The target was a DUF995 domain-containing protein from Rhodobacterales.

Target sequence: MRTLAVVTLCLCTGMARAEAPLSAEAFDALTLGRTMTWAEFGQVYGVEQYLPDRRVRWTVLGDDCKTGHWYAEGPAICFLYDDRLDPVCWEITQSGTGLLARHTASPPDAAPVVIVETSEPMACFGPEVGA

Starting nanobody, numbered sequentially along the chain: EVQLVESGGGLVQPGGSLTLSCAASGFTFSGYTMAWYRQAPGKKRELVAGILFFGSTKYMDSVKGRFTISRDNAKNSVYLQMNSLRAEDTAVYYCAAHIFSPYEAEFYWGQGTLVTVSS

This is the structural model for those sequences.
């Protein structure tokens, strides 16, 4: 008695996106030693540098640098800057050559923040005042 | 106290136009992303349009080419010009403001203004 096995060729329809939130270890591996831009609506508004021991530096265009650290809490990556009392927590996924970040309180249909590596040095002194 | 106060809603015929306005106070407006959301009865709230402080915009597909978001930082105000209105645009429209960065996060809602598109 031969069972006819129907081999359904799994046509990978293109899992074009890794949708699971990054673990602490995965986030560290993707970010450590890198400088990454944060963008909304296709426009960079800030830059974060990822340092050993899960430390971070942040600047908004033309502002002073802030320092802090990150940690994982459940599915979230949380940032706590040294002069802040409250963390900011994100669900972060890998997408293409960058990361997508959604604040844990964002409306579900809000566009995610896009995080992409840059080779530009992080400037902690403001450029010309843009007004 | 943070306030976002919408105005300009009302009854309009299909194909008509309205301008929504949102006046902001209680925070440094020029650094915030501003947005319009809408909620039709029985539906989830959805992003309609957003605008960063330096002008980059996003629109939901169904409103592209019909709606225009703009901001005036000197007046602490954001606007939604709505043209070629359709019945499916009927909703309560909410102004929203946010900063979303690893350093700080703030999110505020307005009270909403009703837009009814009907003959």
């Amino acid at each position: 008695m031969r069972t006819l096995a129907v081999v359904t060729l799994c046509l990978c329809t293109g899992m074009a996106r890794a949708e699971a939130p990054l673990s602490a270890e995965a986030f560290d591996a993707l970010t450590l030693g890198r400088t990454m831009t944060w963008a909304e609506f296709g426009q960079v508004y800030g830059v974060e540098q990822y340092l050993p021991d899960r430390r971070v530096r942040w600047t908004v265009l033309g502002d002073d640098c802030k320092t802090g650290h990150w940690y994982a809490e459940g599915p979230a990556i949380c940032f706590l800057y040294d002069d802040r009392l409250d963390p900011v927590c994100w669900e972060i996924t890998q997408s293409g050559t960058g990361l997508l970040a959604r604040h844990t309180a964002s409306p579900p249909d809000a566009a995610p923040v896009v995080i992409v590596e840059t080779s530009e040095p992080m400037a902690c002194f403001g450029p010309e005042v843009g007004a | 106290e943070v306030q976002l106060v919408e105005s300009g809603g009302g009854l309009v015929q299909p194909g008509g136009s309205l301008t929504l306005s949102c006046a902001a106070s209680g925070f440094t407006f020029s650094g915030y992303t501003m947005a319009w959301y809408r909620q039709a009865p029985g539906k989830k709230r959805e992003l309609v349009a957003g605008i960063l402080f330096f002008g980059s915009t996003k629109y939901m597909d169904s409103v592209k080419g019909r709606f225009t978001i703009s901001r005036d930082n000197a007046k602490n105000s954001v606007y939604l010009q709505m043209n070629s209105l359709r019945a499916e645009d009927t909703a309560v429209y909410y102004c929203a403001a946010h900063i979303f960065s690893p350093y700080e996060a703030e999110f505020y809602w307005g009270q909403g203004t009703l837009v009814t598109v009907s003959s």

All structures were modelled and all binding effects predicted from them, with nothing measured.

## Mutant 1: F100N

F100N, in CDR3, left predicted binding about the same. Phe100 had rested against the target's Trp90, His103 and Ser106. Asparagine kept Trp90 and a backbone hydrogen bond to target Tyr45, exchanging the other contacts for Val113 and a hydrogen bond to Glu40. The polar gain may have offset the lost ring. The starting design remained the baseline.

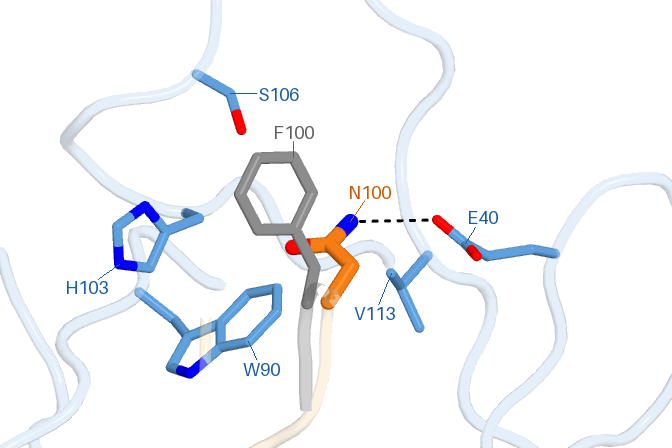
F100N is shown with the old side chain gray, the new one orange, and target Glu40, Trp90, His103, Ser106 and Val113 blue. In every panel, a dashed line is a polar contact in that particular model; some don't hold up in repeat predictions, and the text doesn't count them.

## Mutant 2: S101L

The CDR3 substitution S101L came out level in the prediction and was not kept. Leucine retained serine's contact with target Trp58 and also reached Tyr45, but the extra hydrophobic contact brought no evident benefit.

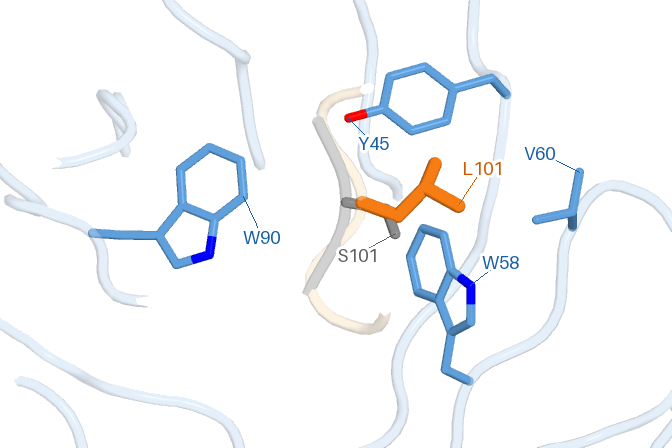
S101L is shown with target Tyr45, Trp58, Val60 and Trp90.

## Mutant 3: F100W

F100W made little difference to predicted binding, so the baseline stood. The larger ring stayed against target Trp90 and Ser106 and traded His103 for Val113. Phenylalanine, asparagine and tryptophan all preserved the backbone bond to target Tyr45, which may explain this position's tolerance.

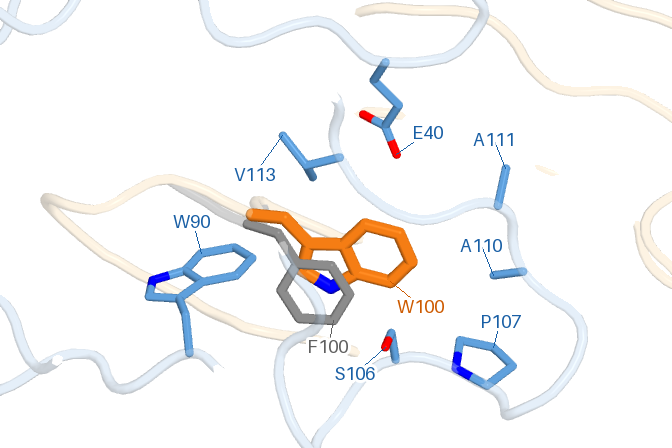
F100W appears among target Glu40, Trp90, Ser106, Pro107, Ala110, Ala111 and Val113.

## Mutant 4: S56A

S56A, in CDR2, was predicted to boost binding and became the baseline. Alanine lay against target Gln43, as serine had, while binder Phe53 gained a contact with target Val60. Serine had made no hydrogen bond to the target, so its hydroxyl may have been dispensable, though the contacts did not clearly explain the gain.

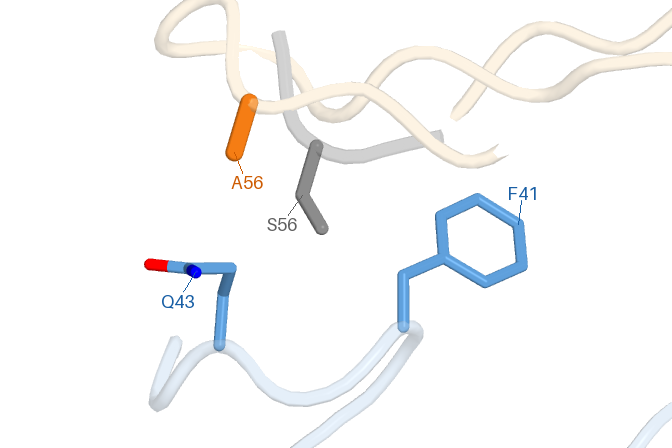
S56A is shown beside target Phe41 and Gln43.

## Mutant 5: F54L

Adding F54L in CDR2 gave a better predicted binder, which was carried forward. Leucine touched the same target residues as phenylalanine: Gln43, Tyr45 and Leu61. Around it, binder Ala56 gained a backbone hydrogen bond to Gln43, Phe53 moved from Leu61 to Tyr45, and Lys58 reached target Ala111, although Leu52 left target Phe41. The smaller hydrophobic side chain probably let the loop settle more favorably along the target strand.

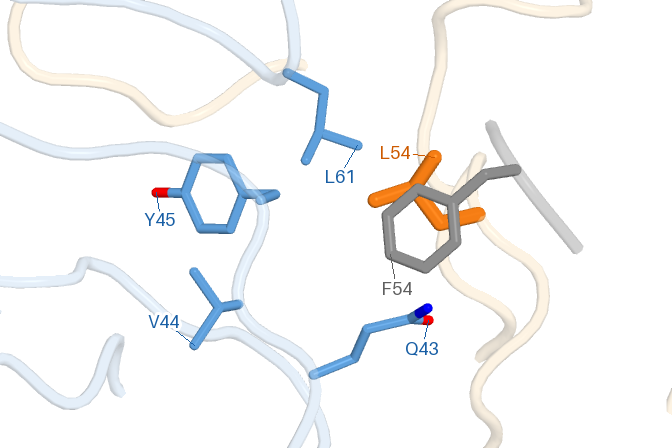
F54L is shown with target Gln43, Val44, Tyr45 and Leu61.

## Mutant 6: F53R/F107Y

F53R/F107Y, spanning CDR2 and CDR3, came out far behind in the prediction and was dropped. Phe53 had leaned on target Tyr45, whereas arginine found no stable partner. Tyr107 preserved the contact with target Pro107. Elsewhere, binder Leu54 lost target Tyr45, Ala56 its bond to target Gln43, and Phe100 its contact with target Ser106. The pattern suggested a disturbed CDR2, but neither substitution was tested alone.

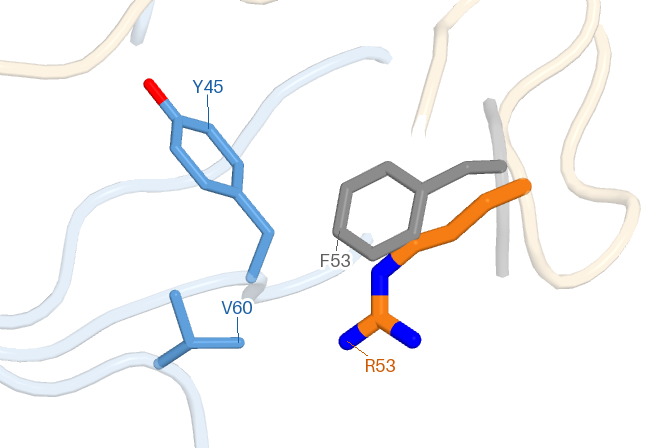
F53R is shown near target Tyr45 and Val60.

## Mutant 7: T33H

In CDR1, T33H was predicted to diminish binding sharply and was discarded. Threonine had hydrogen-bonded to target Glu40 and touched Phe41; histidine met Tyr45 instead. Binder Leu54 and Lys58 also lost target Tyr45 and Ala111, respectively. The imidazole ring may have been too large for threonine's place, displacing neighboring CDR2.

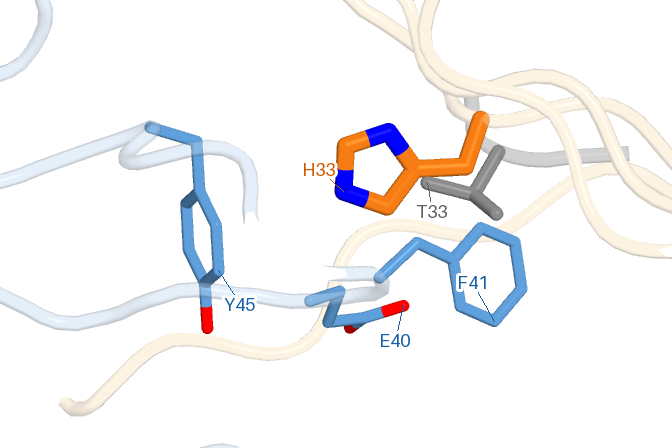
T33H appears with target Glu40, Phe41 and Tyr45.

## Mutant 8: G50M

The CDR2 mutant G50M was a much poorer predicted binder, and glycine stayed. Methionine pressed against target Phe41, which glycine had only grazed, but binder Thr33 lost its own contact there. Leu54 and Lys58 again parted from target Tyr45 and Ala111. A long side chain apparently took up room that its neighbors needed.

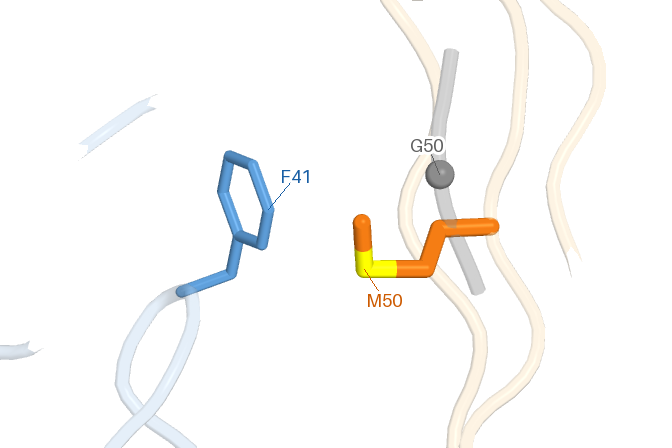
G50M is shown beside target Phe41.

## Mutant 9: E104M

Predicted binding was essentially unchanged by E104M in CDR3, which was not adopted. Glutamate had only brushed target Arg84 and Val88, while methionine lay more fully against Arg84. Neither the charge nor the added contact seemed to matter much here.

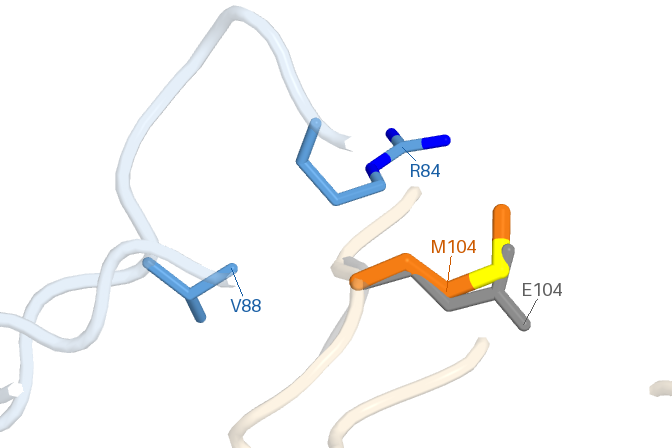
E104M is shown with target Arg84 and Val88.

## Mutant 10: Y103W

Y103W, in CDR3, roughly tied with the baseline in the prediction and was set aside. Like tyrosine, tryptophan contacted target Trp58, Lys66, Tyr81, Asp83 and Arg84 and hydrogen-bonded to Asp83, although the backbone bond to Arg84 disappeared. One aromatic hydrogen-bond donor could apparently stand in for another.

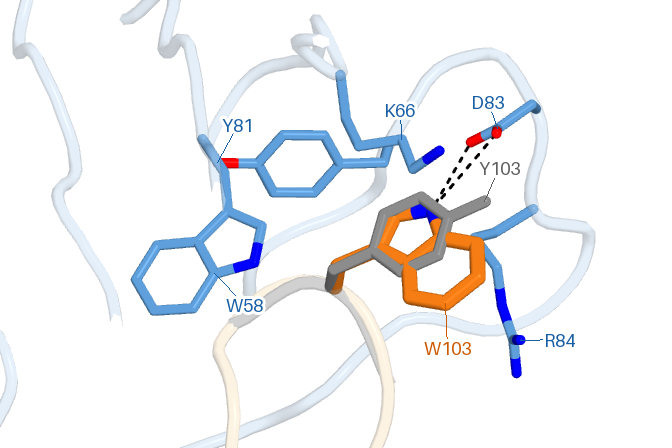
Y103W appears among target Trp58, Lys66, Tyr81, Asp83 and Arg84.

## Mutant 11: Y103R

Y103R was neither a better nor a poorer predicted binder, so tyrosine remained. Arginine covered much the same surface and replaced the hydrogen bond to target Asp83 with a salt bridge. It also lost the backbone bond to target Arg84 and brought a like charge near that residue, possibly cancelling the attraction.

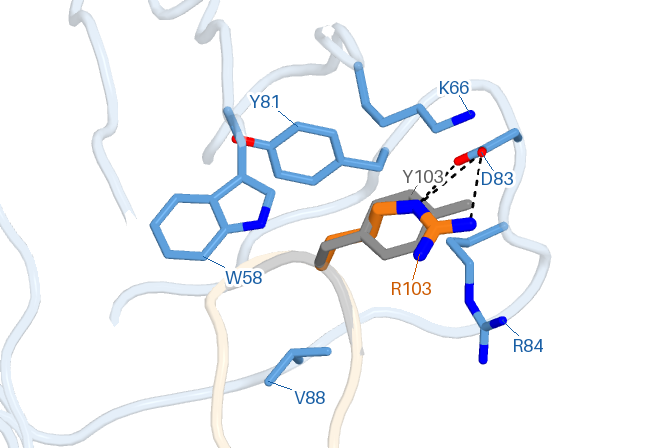
Y103R is shown with target Trp58, Lys66, Tyr81, Asp83, Arg84 and Val88.

## Mutant 12: A56S/S101N

Together, A56S/S101N came out about even in the prediction, leaving the baseline intact. Ser56 kept the backbone bond to target Gln43 and added a hydrogen bond there, but lost Phe41. Asn101 reached target Tyr45 as well as Trp58. Meanwhile binder Thr33 lost its bond to target Glu40, and Phe100 left target Trp90. Gains and losses may have balanced, and the effect of restoring serine could not be separated out.

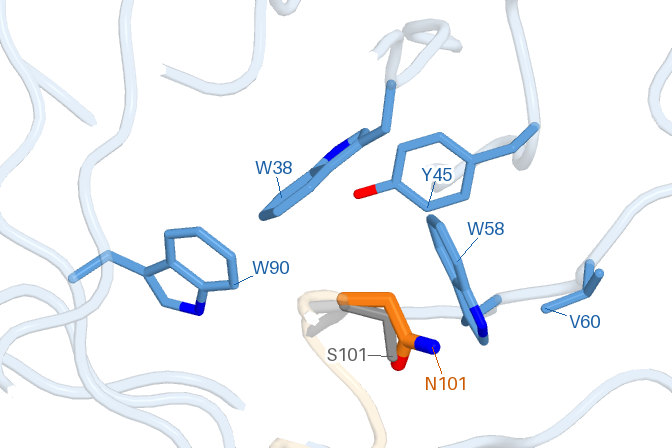
S101N is shown with target Trp38, Tyr45, Trp58, Val60 and Trp90.

## Mutant 13: P102H/Y103W

The CDR3 pair P102H/Y103W greatly diminished predicted binding and was rejected. Proline had nestled among target Trp38, Glu48, Trp58 and Phe79. Histidine kept these partners, adding Tyr81 and a hydrogen bond to Glu48. However, binder residue 103 shifted from target Lys66, Tyr81 and Asp83 toward Val60, and Phe100 lost its backbone bond to target Tyr45. Because Y103W alone had been neutral, the likely cause was replacing the compact, rigid proline, by itself or in combination with the larger neighbor.

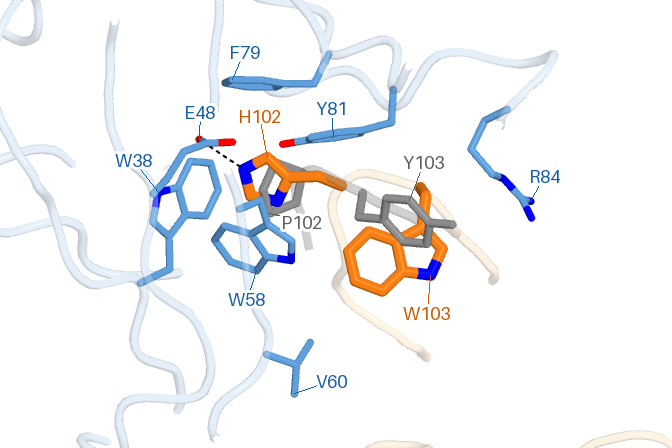
P102H/Y103W appears with target Trp38, Glu48, Trp58, Val60, Phe79, Tyr81 and Arg84.

## Mutant 14: L54Y

With L54Y in CDR2, the design fell far behind in the prediction, and leucine was retained. Tyrosine kept target Gln43 and hydrogen-bonded to the backbone of Val44, but gave up Tyr45 and Leu61. Binder Ala56 also lost its backbone bond to Gln43. As with phenylalanine, an aromatic ring seemed to fit this strand less well than leucine.

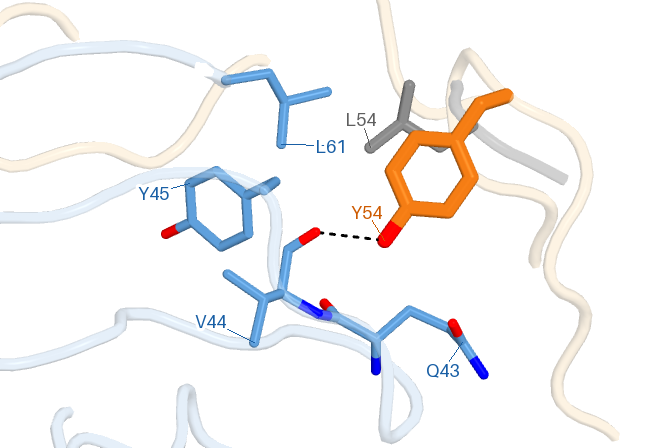
L54Y is shown with target Gln43, Val44, Tyr45 and Leu61.

## Mutant 15: K58Y/S101K

K58Y/S101K, in CDR2 and CDR3, came out ahead in the prediction and became the baseline. Tyr58 kept target Phe41 but not Ala111, while Lys101 extended across target Trp58 to Val60. In the binder's framework, Tyr37 moved from target Pro107 to Asp109 and Ala110, and Arg45 formed a salt bridge with Asp109. Binder Thr33 lost its bond to target Glu40. Aromatic contact with Phe41, lysine's longer reach and the salt bridge may all have helped, but neither substitution could be credited alone.

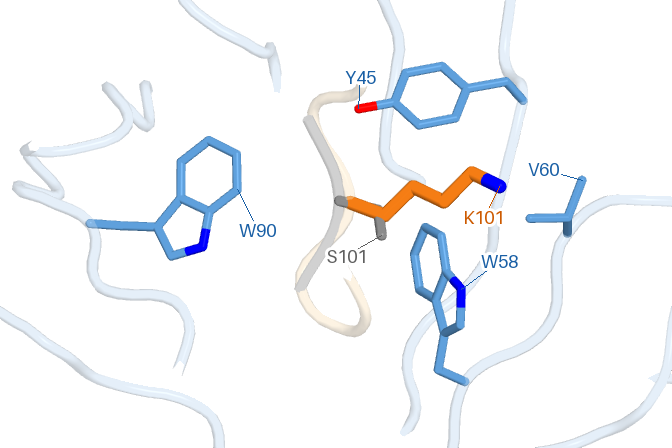
S101K is shown with target Tyr45, Trp58, Val60 and Trp90.

## What the predictions favored

The best design carried F54L/S56A/K58Y/S101K and was a far better predicted binder than the start, with a confidently modelled interface.

Final sequence: EVQLVESGGGLVQPGGSLTLSCAASGFTFSGYTMAWYRQAPGKKRELVAGILFLGATYYMDSVKGRFTISRDNAKNSVYLQMNSLRAEDTAVYYCAAHIFKPYEAEFYWGQGTLVTVSS

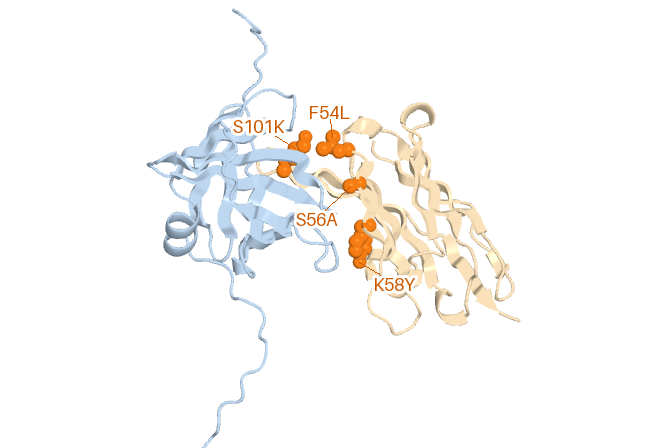
The final complex is shown with the target pale blue, the binder pale orange and the side chains changed from the start as orange spheres.

The predictions favored a CDR3 spread over the target's aromatic strands, with binder Pro102 against target Trp38, Trp58 and Phe79, and binder His98 bonded to target Glu40. Binder position 100 accepted aromatics or asparagine with its backbone bond intact, and position 103 accepted large hydrogen-bond donors facing target Asp83. Extra hydrophobic contact alone at 101 or 104 offered no predicted advantage.

Along target residues 41 to 45, the predictions favored a close-fitting CDR2, with leucine at 54, a small residue such as alanine at 56, and glycine at 50. Binder Tyr58 and Lys101 were favored as a pair. Thr33 probably suited its site through compactness, since its hydrogen bond proved dispensable. The changes to avoid were bulk at binder positions 33 and 50, aromatic rings at 54 and, on the less certain evidence of double mutants, arginine at 53 and histidine at 102.